# Learning a binder interface on a DUF1330 domain protein, one step at a time

The target is a DUF1330 domain-containing protein from unclassified *Mesorhizobium*; the sequence shown may be one domain of it.

Target sequence: MYLVQILLPCSDNRGQPFAQEDFDRVKEELASRFEGVTAYLQAPADGLWKKGAESNADKIVIFEVMANEVDLSDWRGRRIALERWFRQEKVVIRYMPITLV

Starting binder sequence: SLNLSDEEAIERAIDHLRNLSFQWKNIKVLKAKVIRKKKRIEVIIIAKEITGDEMKLKFVLEFSKKDGKFLKYKDIEELN

In silico complex, binder last:
Amino acid sequence: MYLVQILLPCSDNRGQPFAQEDFDRVKEELASRFEGVTAYLQAPADGLWKKGAESNADKIVIFEVMANEVDLSDWRGRRIALERWFRQEKVVIRYMPITLV
Amino acid sequence: SLNLSDEEAIERAIDHLRNLSFQWKNIKVLKAKVIRKKKRIEVIIIAKEITGDEMKLKFVLEFSKKDGKFLKYKDIEELN
């Protein structure tokens, strides 16, 4: 079994926040295909901001799904679709094996 | 073996795209073409996104001739 993480920015490249509806739609799409969908708001890992906190520009939303299998071709397609959707040059999708107790 | 017609292969490819992501749920298909190889069927789709900047995209989906199952996206690229 695998945990898949999708990292999306809270704001576009112009610093405009994405609408909550966008994140709600991502969650709905993932929930229609996977079990255990969770979304987290996360600040940058180093805890330091090189520029003042004027918005959520450096914050990310992490979506997690659990899947029995990882179809890399589908996930590559989903990554590119998300890059188009959120106007990003690069969206991070990563996965790791997990065991449920 | 399953002998998909060109129309059936195109329908499967569009359906796969529209079910993959909300971003592509309502894509406008401009052109579709089937290329048949020895063991695979390639479906080329030129389509326009209807949200955002309405970019034209080229998708190449591969299907197995044996059972008609989707194998992979061979290519996804932006067009001018």

All structures and binding outcomes here are computational estimates based on predicted interfaces; none has been measured.

## Step 1: F22Y + L71F

This pair of substitutions, made in the starting sequence, had a strongly negative predicted effect, so the parent sequence stayed as it was. Binder F22 sits in the loop after helix 1, where its ring rested against target R25 and W85. Binder L71, on strand 4, only grazed target S73. The model could not place the variant reliably, so its new contacts cannot be read. Tyrosine keeps the aromatic ring but adds a polar hydroxyl, which may suit the greasy surface of W85 less well. L71F changed at the same time, so the blame cannot be assigned.

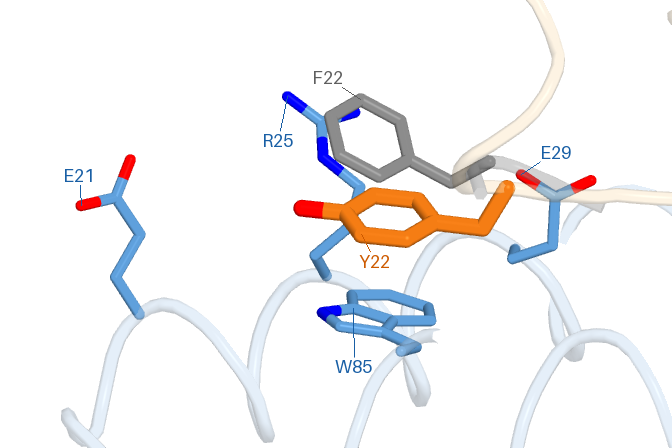
Close-up of F22Y, the variant laid onto the earlier design's pose, with the old side chain gray, the new one orange and target residues E21, R25, E29 and W85 blue. The close-ups each come from a single predicted structure, whose polar contacts are dashed; the text counts only contacts that most of the models share.

## Step 2: K25R + I45V

With K25R and I45V together, predicted binding was stronger, and both substitutions were carried into the parent sequence. Binder K25, in the same loop as F22, had no lasting contact with the target. As arginine, it formed a salt bridge with target E29. Binder I45, on strand 2, touched nothing on the target before or after becoming valine. The new pairing of opposite charges is the likeliest reason for the gain, though I45V was never tested apart from it.

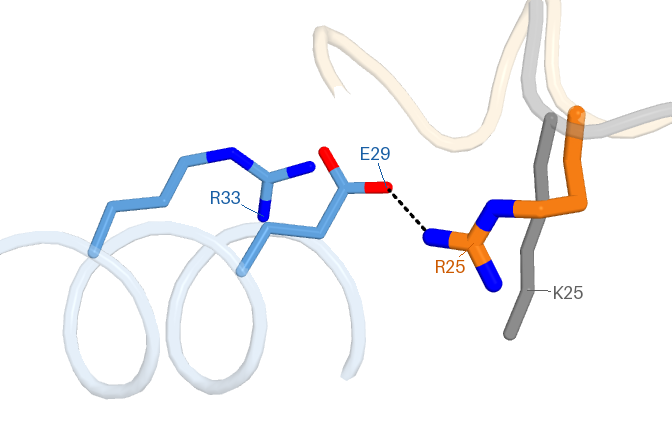
Close-up of K25R, with target residues E29 and R33.

## Step 3: R25Y + K72T

Replacing R25 with tyrosine and K72 with threonine is expected to reduce affinity, and neither substitution was kept. Binder Y25 no longer held target E29, because tyrosine has no positive charge to offer that acid. On strand 4, binder K72 had brushed target S73; T72 touched S73 and R76 just as lightly. The neighboring binder residue Y73 also lost the hydrogen bond from its backbone to S73. Loss of the salt bridge probably contributed, but the strand changed too, so the two effects cannot be separated.

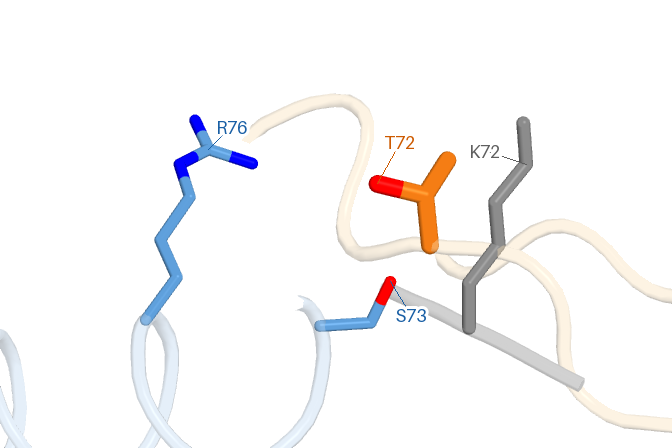
Close-up of K72T, with target residues S73 and R76.

## Step 4: L20A + W24R + M55D + L71K

Predicted binding was much weaker with these four substitutions, and the parent sequence was unchanged. Binder L20, on helix 1, had lain against target D74, G77 and R78, while loop residue W24 covered target I80 and A81. Binder M55, in another loop, leaned on target R84, and L71 made only slight contact with S73. No dependable arrangement emerged for the variant. Alanine is much smaller than leucine, and arginine puts a charge where tryptophan had covered nonpolar side chains, so a loss of nonpolar contact is a reasonable inference. The four changes cannot be ranked against one another.

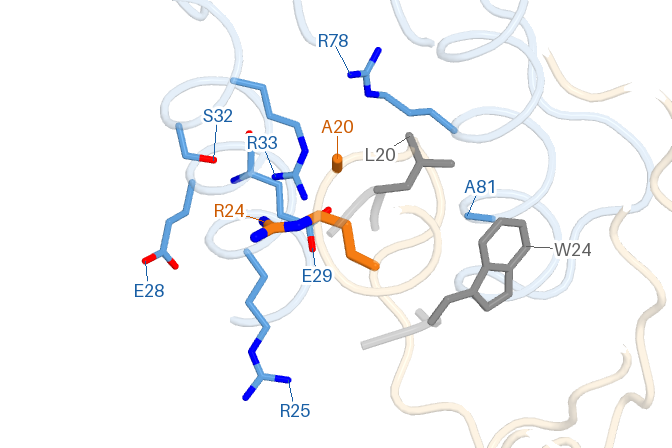
Close-up of W24R and L20A, the variant laid onto the earlier design's pose, with target residues R25, E28, E29, S32, R33, R78 and A81.

## Step 5: E49L + Y73N

The predicted effect of E49L with Y73N was strongly negative, and the parent sequence was retained. Binder E49, in a loop, had formed a salt bridge with target R84. Binder Y73, on strand 4, had rested on target G77 and made a backbone hydrogen bond to S73. The variant's pose was too uncertain to show what replaced these contacts. Leucine cannot pair with the positive charge of R84, which may explain part of the loss; Y73N may account for the rest.

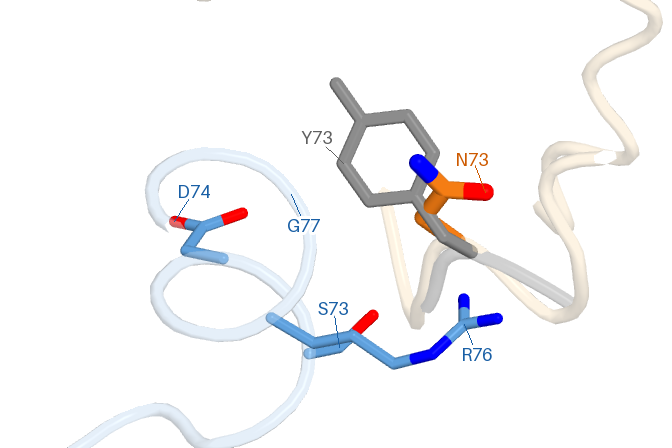
Close-up of Y73N, the variant laid onto the earlier design's pose, with target residues S73, D74, R76 and G77.

## Step 6: F22L + E49I

F22L and E49I together are expected to reduce affinity severely, so both were dropped. In the parent sequence, binder F22 touched target R25 and W85, and its backbone hydrogen-bonded to E29. Binder E49 still held R84 through its charge. Once again the model gave no trustworthy placement for the variant. Leucine is nonpolar but lacks an aromatic ring, and isoleucine lacks a charge, so each substitution removed something its position had been using. Which mattered more is unknown.

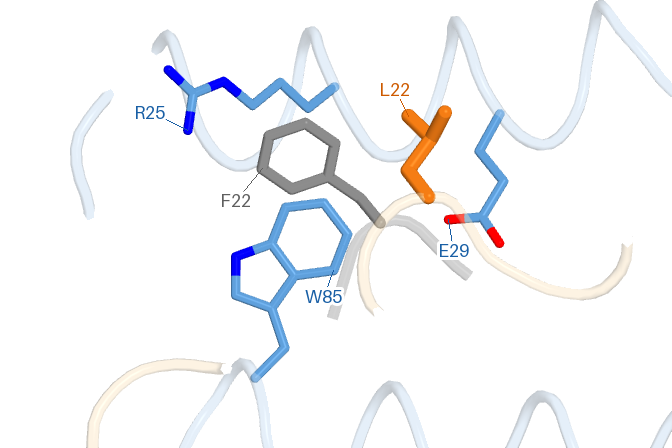
Close-up of F22L, with target residues R25, E29 and W85.

## Step 7: F22Y + Q23N + E49K + I76E

This group of four made predicted binding far weaker, and the parent sequence carried on unaltered. Binder Q23, beside F22 in the loop, had covered target A81, R84 and W85, and binder I76, on strand 4, had touched I80. F22 and E49 had the roles already described. No reliable pose was available for comparison. The clearest chemical concern is E49K, which sets a positive charge near the positive R84. I76E also brings a charge to the nonpolar I80, and the step does not separate these effects.

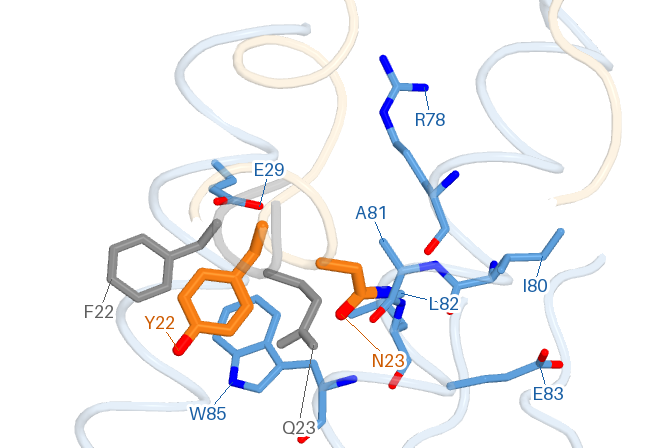
Close-up of Q23N and F22Y, the variant laid onto the earlier design's pose, with target residues E29, R78, I80, A81, L82, E83 and W85.

## Step 8: S1G + Q23V + R40H + I50V

For this set of four, predicted binding was stronger, and all four substitutions joined the parent sequence. Only position 23 touched the target directly: binder V23 kept its contact with target A81 and W85 but let go of R84. Binder residues 1, 40 and 50 had no lasting target contact in either version. Elsewhere, the backbone of binder L20 gained a hydrogen bond to target R33, F22 reached V26, and T51 came to rest on W85. Valine's nonpolar side chain may suit A81 and W85 better than glutamine's polar one, but the credit belongs to the set.

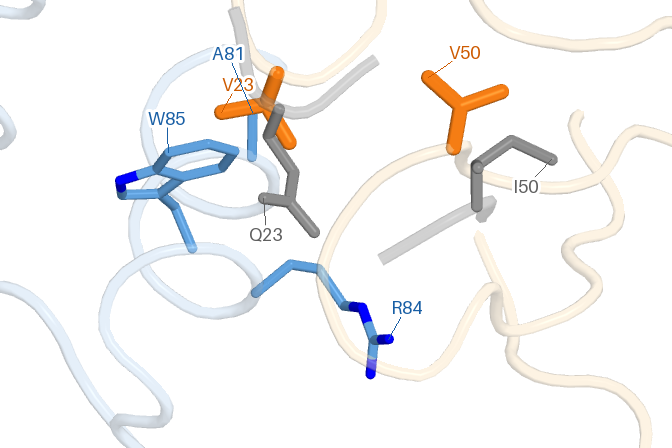
Close-up of Q23V and I50V, with target residues A81, R84 and W85.

## Step 9: V23M + M55E

The predicted effect of V23M and M55E was negative, and the parent sequence kept V23 and M55. Binder M23 did regain contact with target R84 while holding A81 and W85, so a wider reach at this position did not rescue the pair. Binder E55 made only glancing contact with R84, despite its opposite charge, and binder D53 lost its salt bridge to that same arginine. The weaker hold on R84 is a plausible cause, though the two substitutions were not separated.

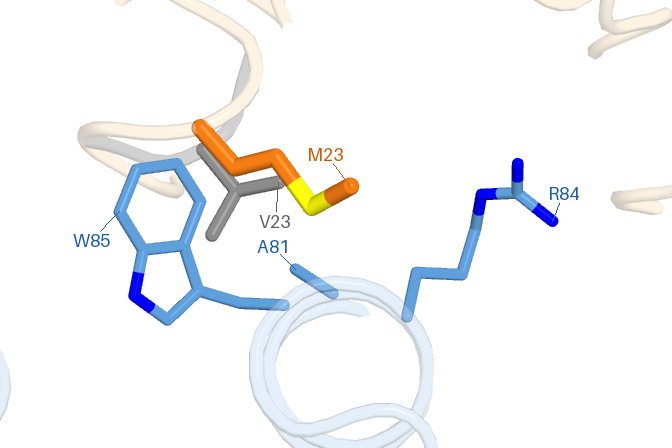
Close-up of V23M, with target residues A81, R84 and W85.

## Step 10: L20A + E49K

Together, L20A and E49K are expected to reduce affinity by a large margin, and neither was carried forward. Binder L20 had covered target D74, G77 and R78, with its backbone hydrogen-bonded to R33. Binder E49 had paired with R84. The variant's position against the target could not be modelled with confidence. Alanine offers less nonpolar surface than leucine, while lysine would repel R84 rather than attract it. Either could have done the damage.

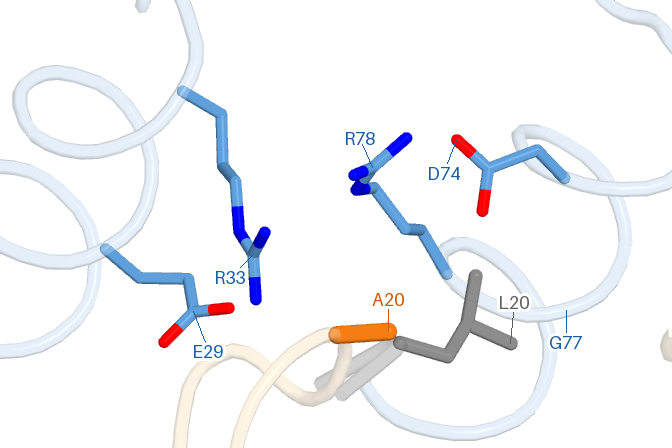
Close-up of L20A, with target residues E29, R33, D74, G77 and R78.

## Step 11: V23F + W24F + K31D + Y73I

With these four substitutions, predicted binding was weaker, and the parent sequence stood. Binder F23 gained contact with target R84, but F24 touched only A81, where W24 had also covered G77 and I80. Binder I73 kept a backbone hydrogen bond to S73 but lost the one to R76 and its contact with G77. D31, on strand 1, touched no target residue. D75 gained a salt bridge with R76, while E49 lost its own with R84. Phenylalanine's smaller ring system may explain the reduced coverage at position 24, but not the whole result.

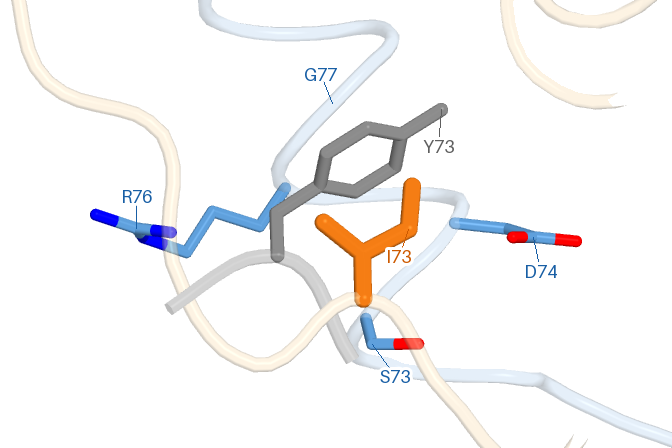
Close-up of Y73I, with target residues S73, D74, R76 and G77.

## Step 12: L20F + E78T

L20F with E78T had a strongly negative predicted effect, leaving the parent sequence in place. Binder L20 had its helix 1 contacts with target D74, G77 and R78, and binder E78, on strand 4, formed a salt bridge with R84. The model did not settle on a usable pose for the variant. Threonine carries no charge to pair with R84, and phenylalanine is bulkier than leucine. Both are possible causes, and the step cannot choose between them.

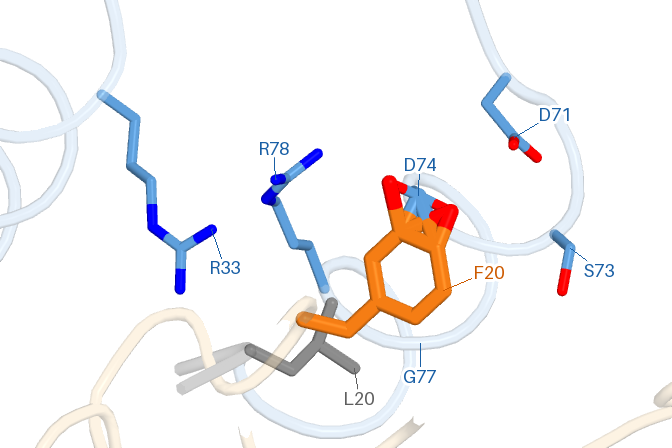
Close-up of L20F, with target residues R33, D71, S73, D74, G77 and R78.

## Step 13: M55V + Y73F

The predicted effect of M55V and Y73F was positive, and both entered the parent sequence. The contacts do not explain why. Binder V55 touched target R84 more lightly than M55 had. Binder F73 stayed against G77 and kept its backbone hydrogen bond to S73, but lost the one to R76, and L20 lost its backbone hydrogen bond to R33. At most, the result suggests that the tyrosine hydroxyl at position 73 was not essential.

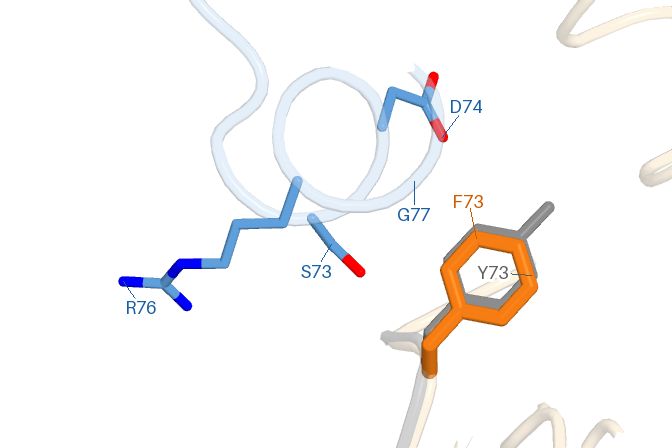
Close-up of Y73F, with target residues S73, D74, R76 and G77.

## Step 14: K31S + F63A

Predicted binding was weaker with K31S and F63A, so both were left out. Neither binder residue, K31 on strand 1 or F63 on strand 3, had a lasting target contact before or after. The one recorded loss was W24's contact with target G77. Replacing a large aromatic side chain with alanine might disturb the binder's own structure, but the contacts do not show this directly.

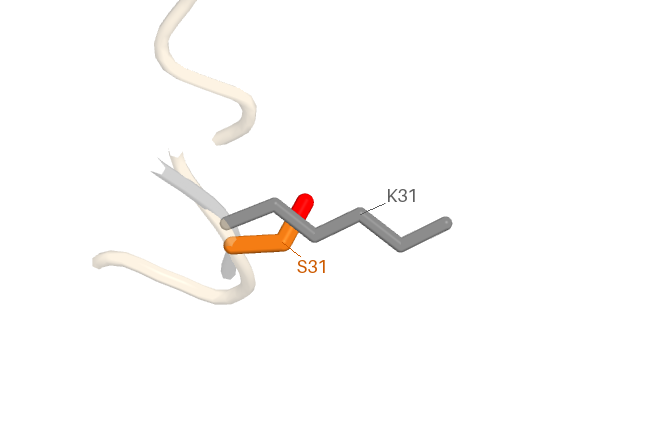
Close-up of K31S, with no target residue close enough to be drawn.

## Step 15: E49K + E78R

E49K and E78R are together expected to reduce affinity greatly, and the parent sequence kept both glutamates. Each had formed a salt bridge with target R84, one from a loop and the other from strand 4. The variant had no pose clear enough to interpret. Both substitutions replaced a negative charge with a positive one near a positive arginine, so repulsion is the natural inference, though the share owed to each is unknown.

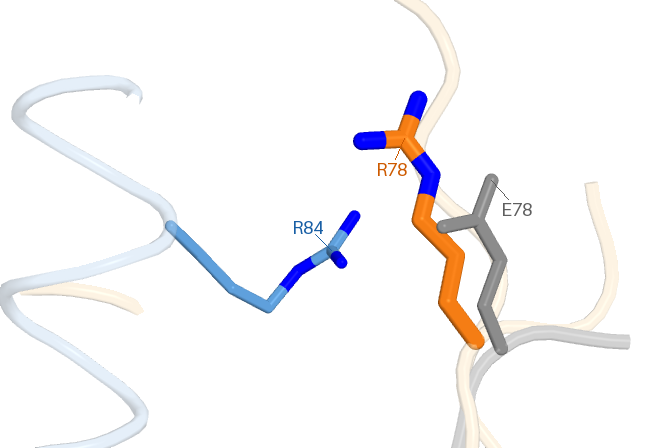
Close-up of E78R, the variant laid onto the earlier design's pose, with target residue R84.

## Step 16: R12E + E78N

This pair made predicted binding weaker and was not adopted. Binder R12, on helix 1, touched nothing on the target, and neither did E12. Binder N78 lost the salt bridge and made only passing contact with target R84. V55 moved more firmly onto that arginine, while L57 came away from it. Asparagine is polar but neutral, so the lost charge pairing is a likely contributor, with R12E still a possible one.

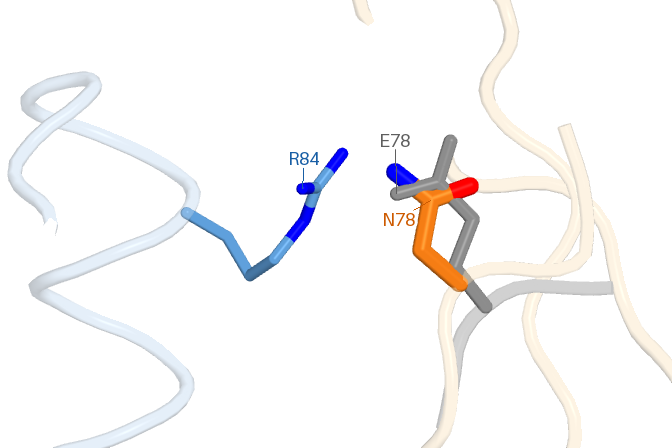
Close-up of E78N, with target residue R84.

## Step 17: I27M + K38P + F63A + E78D

For these four substitutions the predicted effect was negative, and the parent sequence did not change. Binder D78 kept the salt bridge with target R84, as its matching charge would allow. Binder residues 27, 38 and 63 had no lasting target contact in either version. The recorded contacts therefore leave the weaker prediction unexplained, and the cause could lie at any of the four positions.

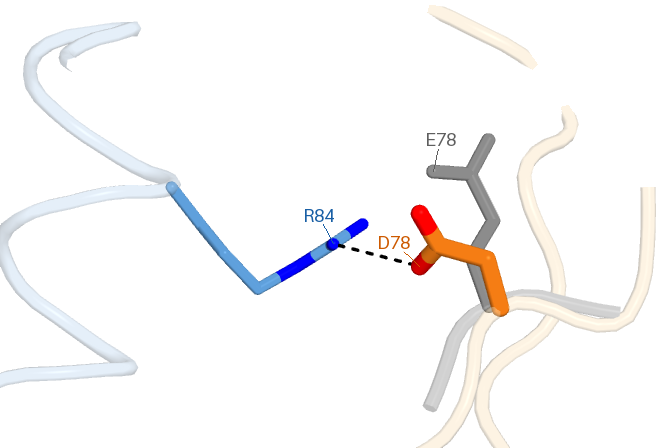
Close-up of E78D, with target residue R84.

## Step 18: L20F + S21N + F22G + V23G

With this run of four neighboring substitutions, predicted binding was much weaker, and none was kept. Binder L20 had covered target D74, G77 and R78; S21 had lightly met E29 and A81; F22 had touched R25, V26, E29 and W85; and V23 had rested on A81 and W85. No credible pose was found for the variant. Glycine has no side chain to cover these surfaces, so lost nonpolar contact at positions 22 and 23 is a fair inference, with the other two changes mixed in.

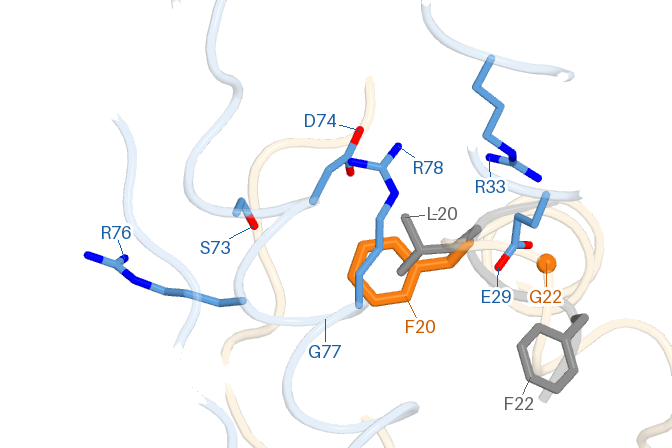
Close-up of L20F and F22G, the variant laid onto the earlier design's pose, with target residues E29, R33, S73, D74, R76, G77 and R78.

## The final design

The overall best is the parent sequence set in step 13. It carries S1G, Q23V, K25R, R40H, I45V, I50V, M55V and Y73F, and its predicted binding is far stronger than that of the starting sequence.

Final binder sequence: GLNLSDEEAIERAIDHLRNLSFVWRNIKVLKAKVIRKKKHIEVIVIAKEVTGDEVKLKFVLEFSKKDGKFLKFKDIEELN

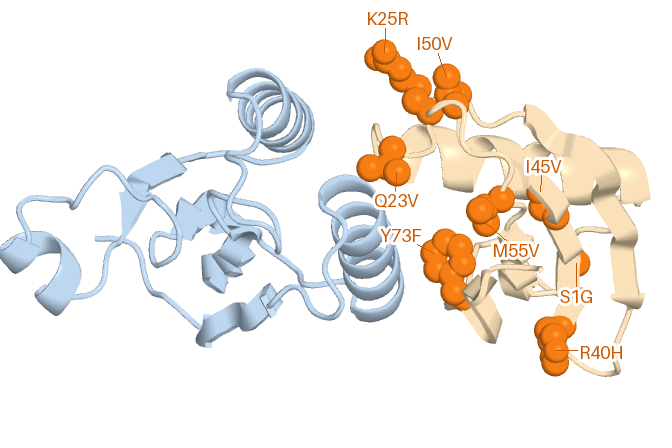
The whole final complex, with the target pale blue, the binder pale orange and the side chains that differ from the start shown as orange spheres.

## What this target wants from a binder

The predictions favor a nonpolar patch flanked by well-placed charges. Every step combined substitutions, so these lessons describe patterns, not isolated effects.

At the center, binder L20, F22, V23 and W24 cover target helix residues from R25 to W85. Position 20 favored leucine: alanine and phenylalanine each appeared only in losing sets. Position 22 favored phenylalanine over tyrosine, leucine and glycine. Position 23 tolerated several side chains that kept contact, but valine was in the best sequence. Position 24 favored tryptophan, whose broad surface covers G77, I80 and A81. I76 adds nonpolar contact with I80, and the only set that put a charge there failed.

Around this patch, target R84 calls for negative charge. Binder E49 and E78 supply it, and sets that placed leucine, isoleucine or lysine at 49, or threonine, arginine or asparagine at 78, all lost. Aspartate at 78 kept the salt bridge, yet its set still lost, so charge alone may not be enough. More acid is not automatically better either: both sets with an acid at position 55 did worse, while valine was carried forward there. Target E29 calls for the opposite charge, and arginine at binder position 25 is the choice the predictions support.

On strand 4, position 73 favored phenylalanine, which rests on G77 while its backbone bonds to S73; the sets with asparagine or isoleucine lost. Finally, residues far from the target deserve care: both sets containing F63A were predicted to bind more weakly, although F63 touches no target residue.